User: The target is a CBS domain-containing protein from an Armatimonadota bacterium.

Target sequence: MNLSEIMTKELVTCTADETLTQAAKKMGDANVGSCPVVEGEQLVGLLTDRDIATRAVAKGLDPSTTKVSQVMTRDVITGHPQMSIEDACELLSENQIRRLPVVEGKKLVGFVALADLAIDVDEEEMVAETLHKISMPSKW

Starting nanobody, numbered sequentially: QVQLQESGGGLVQAGGSLRLSCVASGRSISDDLMVWFRQAPGKERKFVAAIYEERTRYAESVKGRFTISRDNAKNTVHLQMNSLKPEDTAVYYCHSIDQNRNRDYWGKGTQVTVSS

Backbone model:
Amino acid sequence: MNLSEIMTKELVTCTADETLTQAAKKMGDANVGSCPVVEGEQLVGLLTDRDIATRAVAKGLDPSTTKVSQVMTRDVITGHPQMSIEDACELLSENQIRRLPVVEGKKLVGFVALADLAIDVDEEEMVAETLHKISMPSKW
Amino acid sequence: QVQLQESGGGLVQAGGSLRLSCVASGRSISDDLMVWFRQAPGKERKFVAAIYEERTRYAESVKGRFTISRDNAKNTVHLQMNSLKPEDTAVYYCHSIDQNRNRDYWGKGTQVTVSS
């Protein structure tokens, strides 16, 4: 079983050129704390509510004129469609993330959510270990 | 402040039943992955059951005996535990995973003791 079999293909995304206000509204309307940033179909970054708080608001930047590209995280942890479920679970737990963008080349094609792994994957011991590791306090 | 409060634990004889509740305050858990864990003395915390939307998953050791359910109107998750065995003795923890915001929350736990 690989990520292409369980990934969600409908995505809420931001563009690098839109303002933080526009992106934050989109994130709020979708009830998400992070938003993949695309140029065309290519993944170029990830914008989180923490990025907005710590890199814009804390520095006095105006979110109505500050662009997503100015504060986004550029090194994004990703999977690929043929990646095994085991490798995806390891990425989620090691990086303490609960949603994994899936790229084919640089093209964003979906994401995998922890809930889909926890409920739909027929690998009881792997799922249980993943849930346990993600639930541990981060040393970071 | 988000809080999870478990209740419904206690002492019960083998073969008996208990119904655990986990009530959340501070935010809605309707979109969360909700998980019950348990921890026996001197052992690691173990997965028991999970629910996301209407879909459920159970550890093999409890399948057919335990039922997880959710009441979104009361912001509550339940664990119905039937045919209890002494090996079910543990502290049961409610765990809420907000995967959209990459955050999670733990309850304080409720003790379940099953006597012979």

Every structure and binding effect here comes from prediction, not measurement.

Binder L33 in CDR1 rests on target L114, A115, A118 and I119. In CDR3, D98 grazes target R98, and N102 hydrogen-bonds to target Q96 and R98. Does L33→M/D98→N/N102→F strengthen predicted binding?

Reply: No, predicted binding weakens sharply. No reliable pose emerges, so there are no new contacts to read. Phenylalanine cannot make asparagine's side-chain hydrogen bonds, but any of the replacements could be responsible.

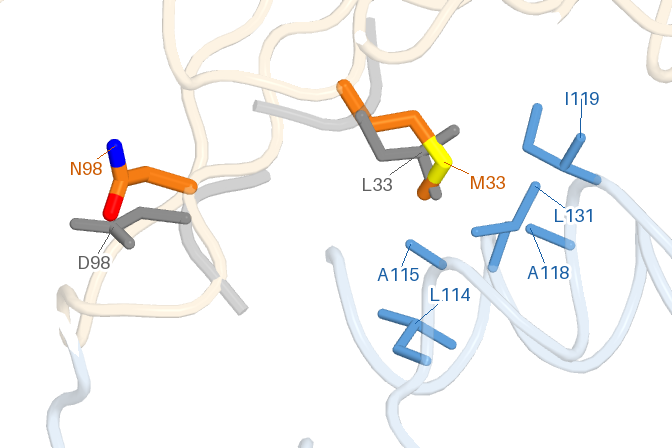
L33→M and D98→N near target L114, A115, A118 and I119, with old side chains gray, new ones orange and target residues blue. In every panel, a dashed line is a polar contact in that particular model; a bond that most other predictions lack is treated as absent in the text.

User: Binder D31 in CDR1 only brushes target N31. Is D31→A a predicted downgrade?

Reply: No, essentially a lateral move. Alanine makes no lasting contact, and the aspartate probably contributes little. The starting design remains the baseline.

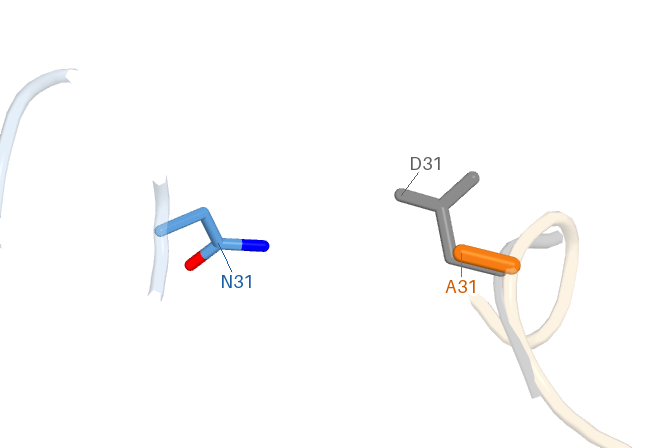
D31→A beside target N31.

User: In CDR2, R55 forms salt bridges with target D116 and D120, while R57 lies against target I119 and V127 and hydrogen-bonds to the V121 backbone. Does R55→K/R57→I/N102→D make a weaker binder in the model?

Reply: Yes, a weaker one. Binder D102 gains a salt bridge to target R98, but K55 bridges only to D120, and I57 touches only E124. The lost arginine contacts may outweigh the new charge pair.

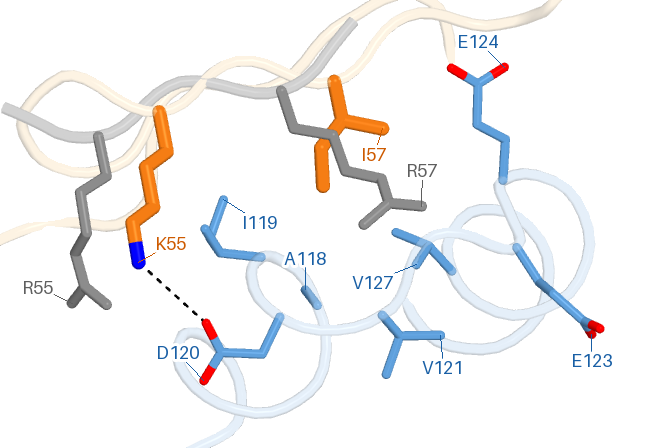
R55→K and R57→I near target I119, D120, V121 and E124.

User: In CDR3, R103 skims target D49 and R98, and D104 forms a salt bridge with that R98. Indicate whether R103→W/D104→F raises, lowers or preserves predicted binding.

Reply: It lowers it. Tryptophan finds almost nothing to touch, and phenylalanine settles against target S135 and M136. Binder N102 loses its contacts with target Q96 and I97, so the two bulky rings may disturb the loop.

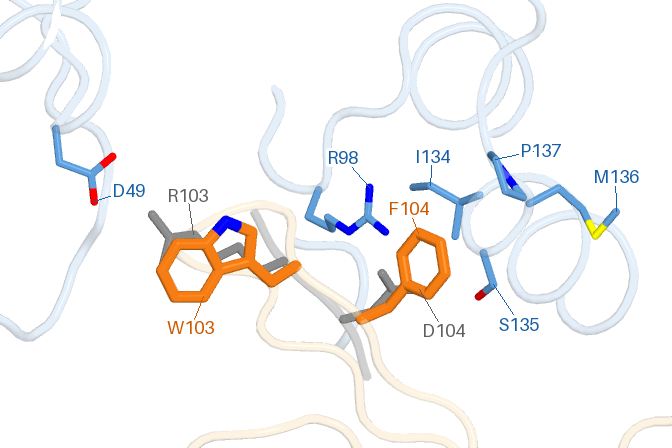
R103→W and D104→F near target R98, S135 and M136.

User: Back to binder L33 on the target's L114–I119 helix, R55 at its aspartates and N102 at its Q96–R98 loop. Does L33→F/R55→K/N102→L improve predicted binding?

Reply: No, it falls steeply, and the model finds no trustworthy pose. Both mutants with a hydrophobic residue at binder position 102 behave this way, which hints at a need for polarity, though both also alter position 33.

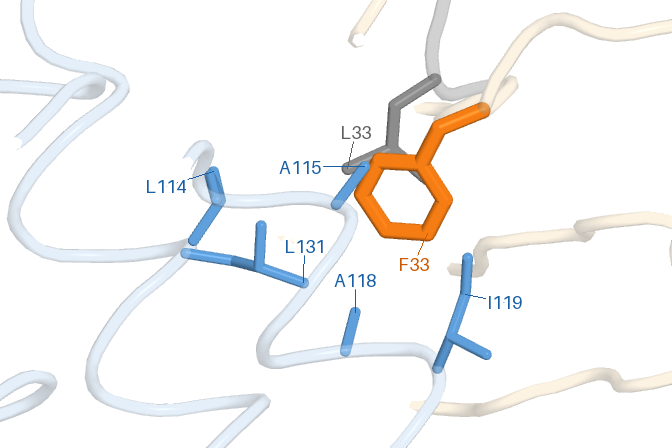
L33→F near target L114, A115, A118 and I119.

User: Binder D98 hardly reaches target R98. Should D98→E count as a predicted downgrade?

Reply: Yes, a downgrade. Glutamate makes no better contact, while binder Q99 and R101 lose hydrogen bonds to target L114 and N31. The longer side chain probably acts indirectly, by reshaping CDR3.

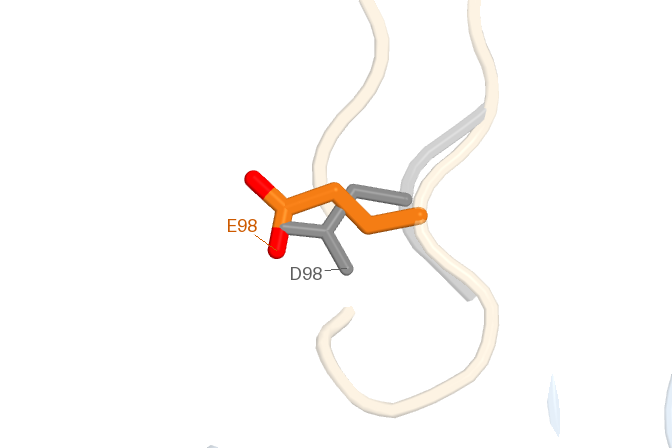
D98→E, with no target residue close enough to draw.

User: Binder R101 in CDR3 hydrogen-bonds to target N31. Is R101→H expected to bind more weakly?

Reply: More strongly, in fact. Histidine gives up that bond but lies against target N31, V32 and G33. A compact ring seems to fit this loop better than a long, flexible chain. This mutant becomes the baseline.

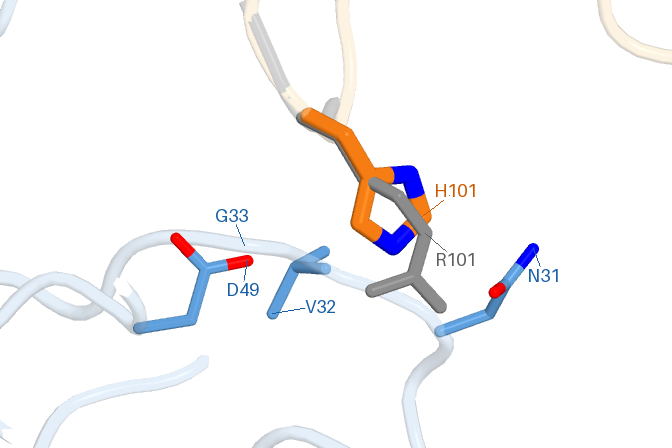
R101→H against target N31, V32 and G33.

User: Binder A59 in CDR2 grazes target E124, N100 in CDR3 binds along target N31–G33, and D104 pairs with target R98. Which way does A59→V/N100→R/D104→G move predicted binding?

Reply: It raises it, and all three carry forward. Valine has no consistent contact. Arginine keeps the backbone bond to target G33 and adds a hydrogen bond to A30. Glycine forfeits the salt bridge, which therefore looks dispensable, and framework F37 and R45 gain contacts around target H132–M136. No single replacement can take the credit.

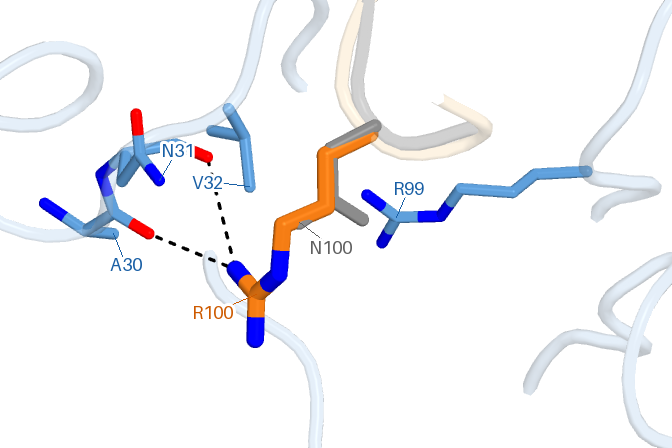
N100→R near target A30, N31 and V32.

User: Binder L33 still sits on target L114, A115, A118 and I119. Does L33→F alone give stronger predicted binding than the baseline?

Reply: No, it weakens. The ring keeps those contacts and reaches target L131, but binder R57 loses a hydrogen bond to the target's I119 backbone. The contacts give no clear reason for the drop.

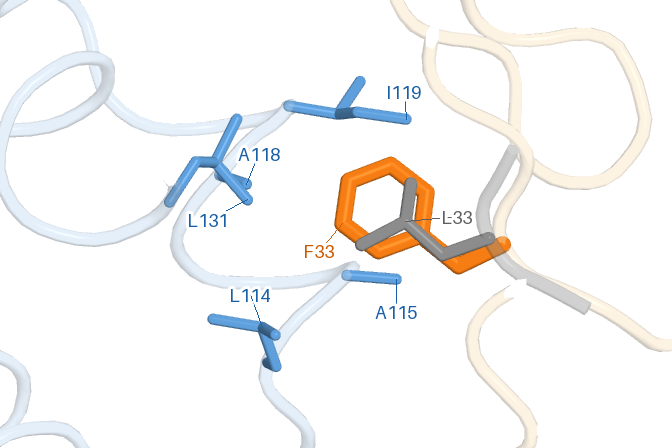
L33→F among target L114, A118, I119 and L131.

User: Binder Y58 in CDR2 scarcely meets target E124. Is the pair L33→F/Y58→T a downgrade in the prediction?

Reply: No, an upgrade, and the new baseline. F33 again reaches target L131, and T58 remains marginal. Binder R57 now packs against target I119, and V59 against E124. Only threonine separates this mutant from the previous one, so it may help CDR2 settle alongside the larger ring.

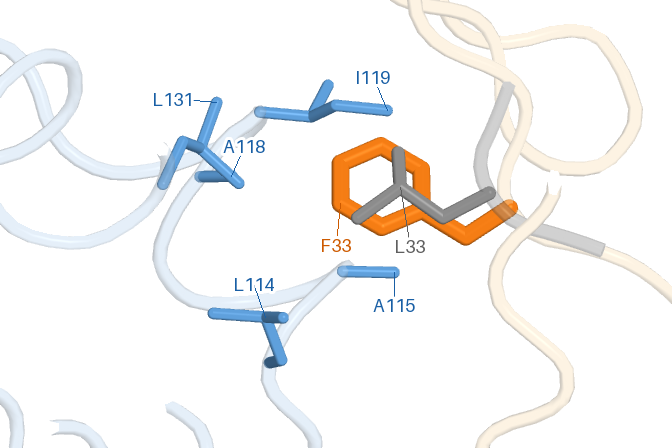
L33→F beside target A115, A118, I119 and L131.

User: Binder R57 now hydrogen-bonds to the backbone of target A118 and V121, and I97 in CDR3 leans on target R98 and L114. Does R57→H/I97→T weaken predicted binding?

Reply: Yes, greatly. Histidine bonds to target E124 instead of the backbone, and both T97 and F33 lose touch with target L114. Lost hydrogen bonds and thinner hydrophobic packing could each contribute.

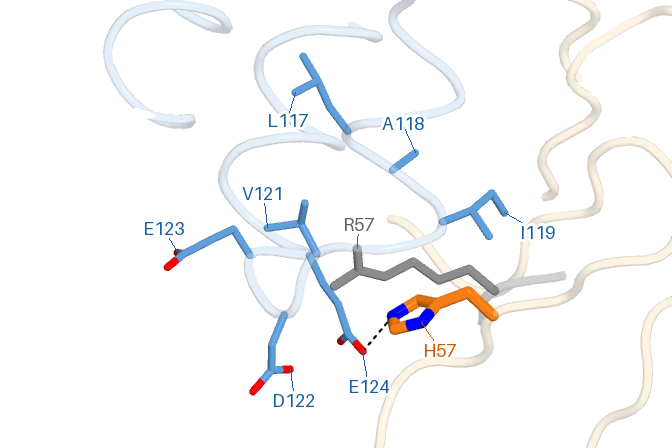
R57→H near target A118, I119, V121 and E124.

User: Binder R100 contacts target A30, V32 and G33. Indicate what the reversion R100→N does to predicted binding.

Reply: It preserves it, and the baseline keeps arginine. Asparagine hydrogen-bonds to target N31 and R99 in place of A30. Both residues touch V32 and pair backbone to backbone with G33, which probably matters more than the side chain's identity.

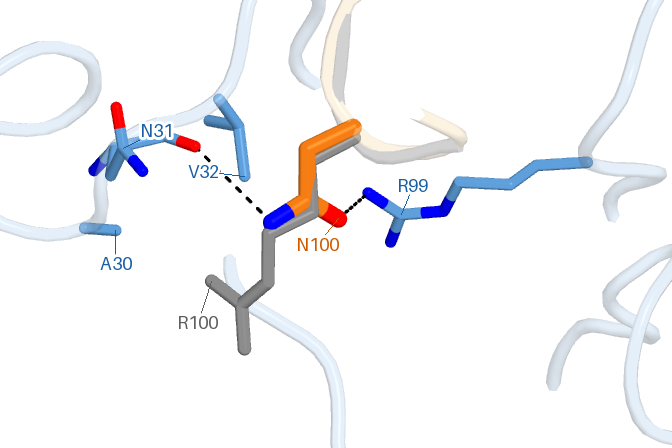
R100→N near target A30, N31, V32 and R99.

User: Besides its hydrogen bonds, binder R57 lies across target I119 and V127. Does R57→I by itself strengthen predicted binding?

Reply: No, it weakens drastically. Isoleucine touches target E124 and V127 but has no side-chain donor, and binder R55 loses its bridge to target D116. Arginine's long reach to the backbone carbonyls at the helix end appears central.

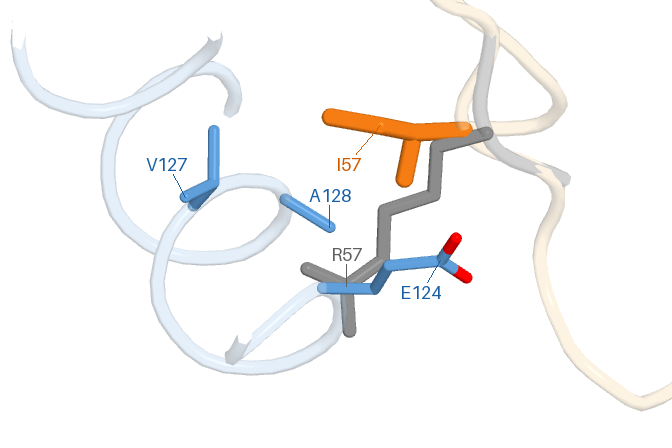
R57→I near target E124, V127 and A128, with the old binder laid onto the new pose.

User: Binder T56 in CDR2 brushes target I119, and R103 skims target D49 and R98. Is T56→R/R103→K a predicted step down?

Reply: No, it comes out about level, and the baseline stands. Both new side chains stay at the fringe of the interface, which likely explains the tolerance.

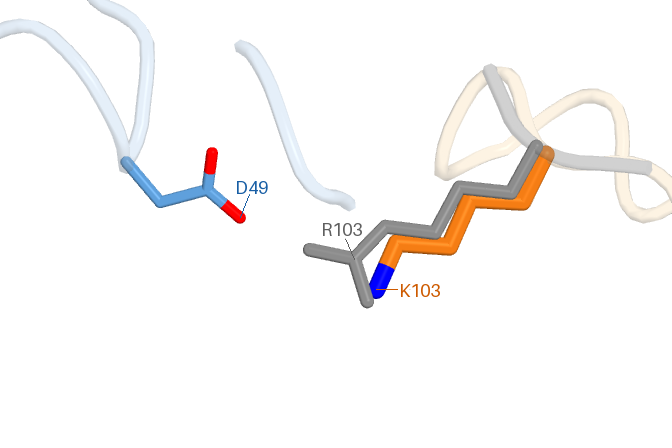
R103→K near target D49.

User: Binder R57 holds the backbone of target A118 and V121, while T58 grazes target E124. Is R57→D/T58→L modelled as a weaker binder?

Reply: Yes, far weaker, and the pose shifts. Aspartate touches only target I119, and leucine has no stable partner. A carboxylate cannot donate to carbonyls and may be repelled by this acidic stretch, although leucine's share is unresolved.

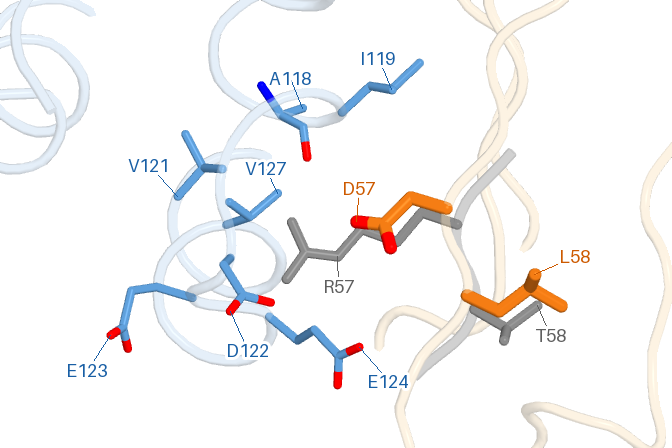
R57→D and T58→L near target I119, V121 and D122–E124.

User: Binder F33 spans the target's hydrophobic patch from L114 to L131, Y52 in CDR2 rests on target A115, and R55 pairs with target D116 and D120. Does F33→L/Y52→L/R55→Y raise, lower or preserve predicted binding?

Reply: It lowers it substantially. L33 misses target L114 and L131, L52 adds a contact with I119, and Y55 touches I119 but forms neither salt bridge. Lost charge pairing and reduced coverage are both plausible causes.

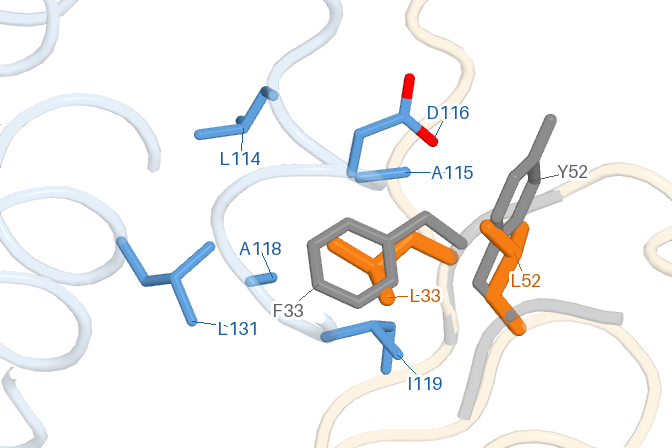
F33→L and Y52→L near target L114, A115, I119 and L131.

User: Which design is best overall, and what does this target want?

Reply: The best carries L33→F/Y58→T/A59→V/N100→R/R101→H/D104→G. It has a confidently modelled interface and is predicted to bind far better than the start.

Final sequence: QVQLQESGGGLVQAGGSLRLSCVASGRSISDDFMVWFRQAPGKERKFVAAIYEERTRTVESVKGRFTISRDNAKNTVHLQMNSLKPEDTAVYYCHSIDQRHNRGYWGKGTQVTVSS

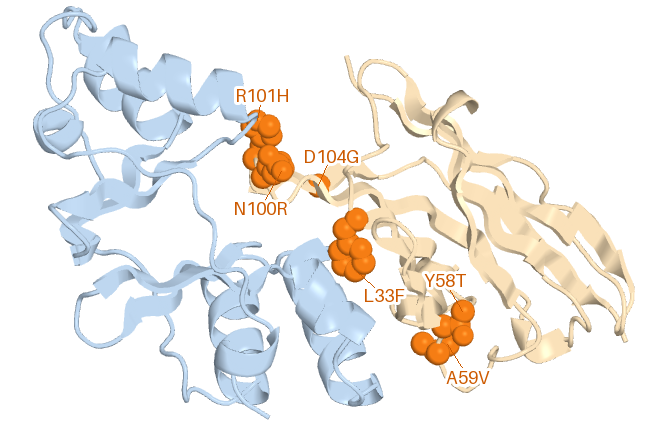
The final complex, with the target pale blue, the binder pale orange and side chains that differ from the start as orange spheres.

The predictions favor hydrophobic cover over target L114, A115, A118, I119 and L131, supplied by binder F33, F37, F47 and I97, with F33 paying off only alongside T58. At the acidic edge, they favor arginine at binder 57 to reach the target's backbone, and probably at 55 to pair with target D116 and D120.

In CDR3, they favor D98 over glutamate, a backbone bond from position 100 to target G33, histidine at 101 against target N31–G33, and probably asparagine at 102 for target Q96–R98. Binder positions 31 and 56 look tolerant, and 104 needs no salt bridge. They argue against replacing R57 and, less firmly because the replacements come in groups, against a hydrophobic residue at 102 or paired aromatic rings at 103 and 104.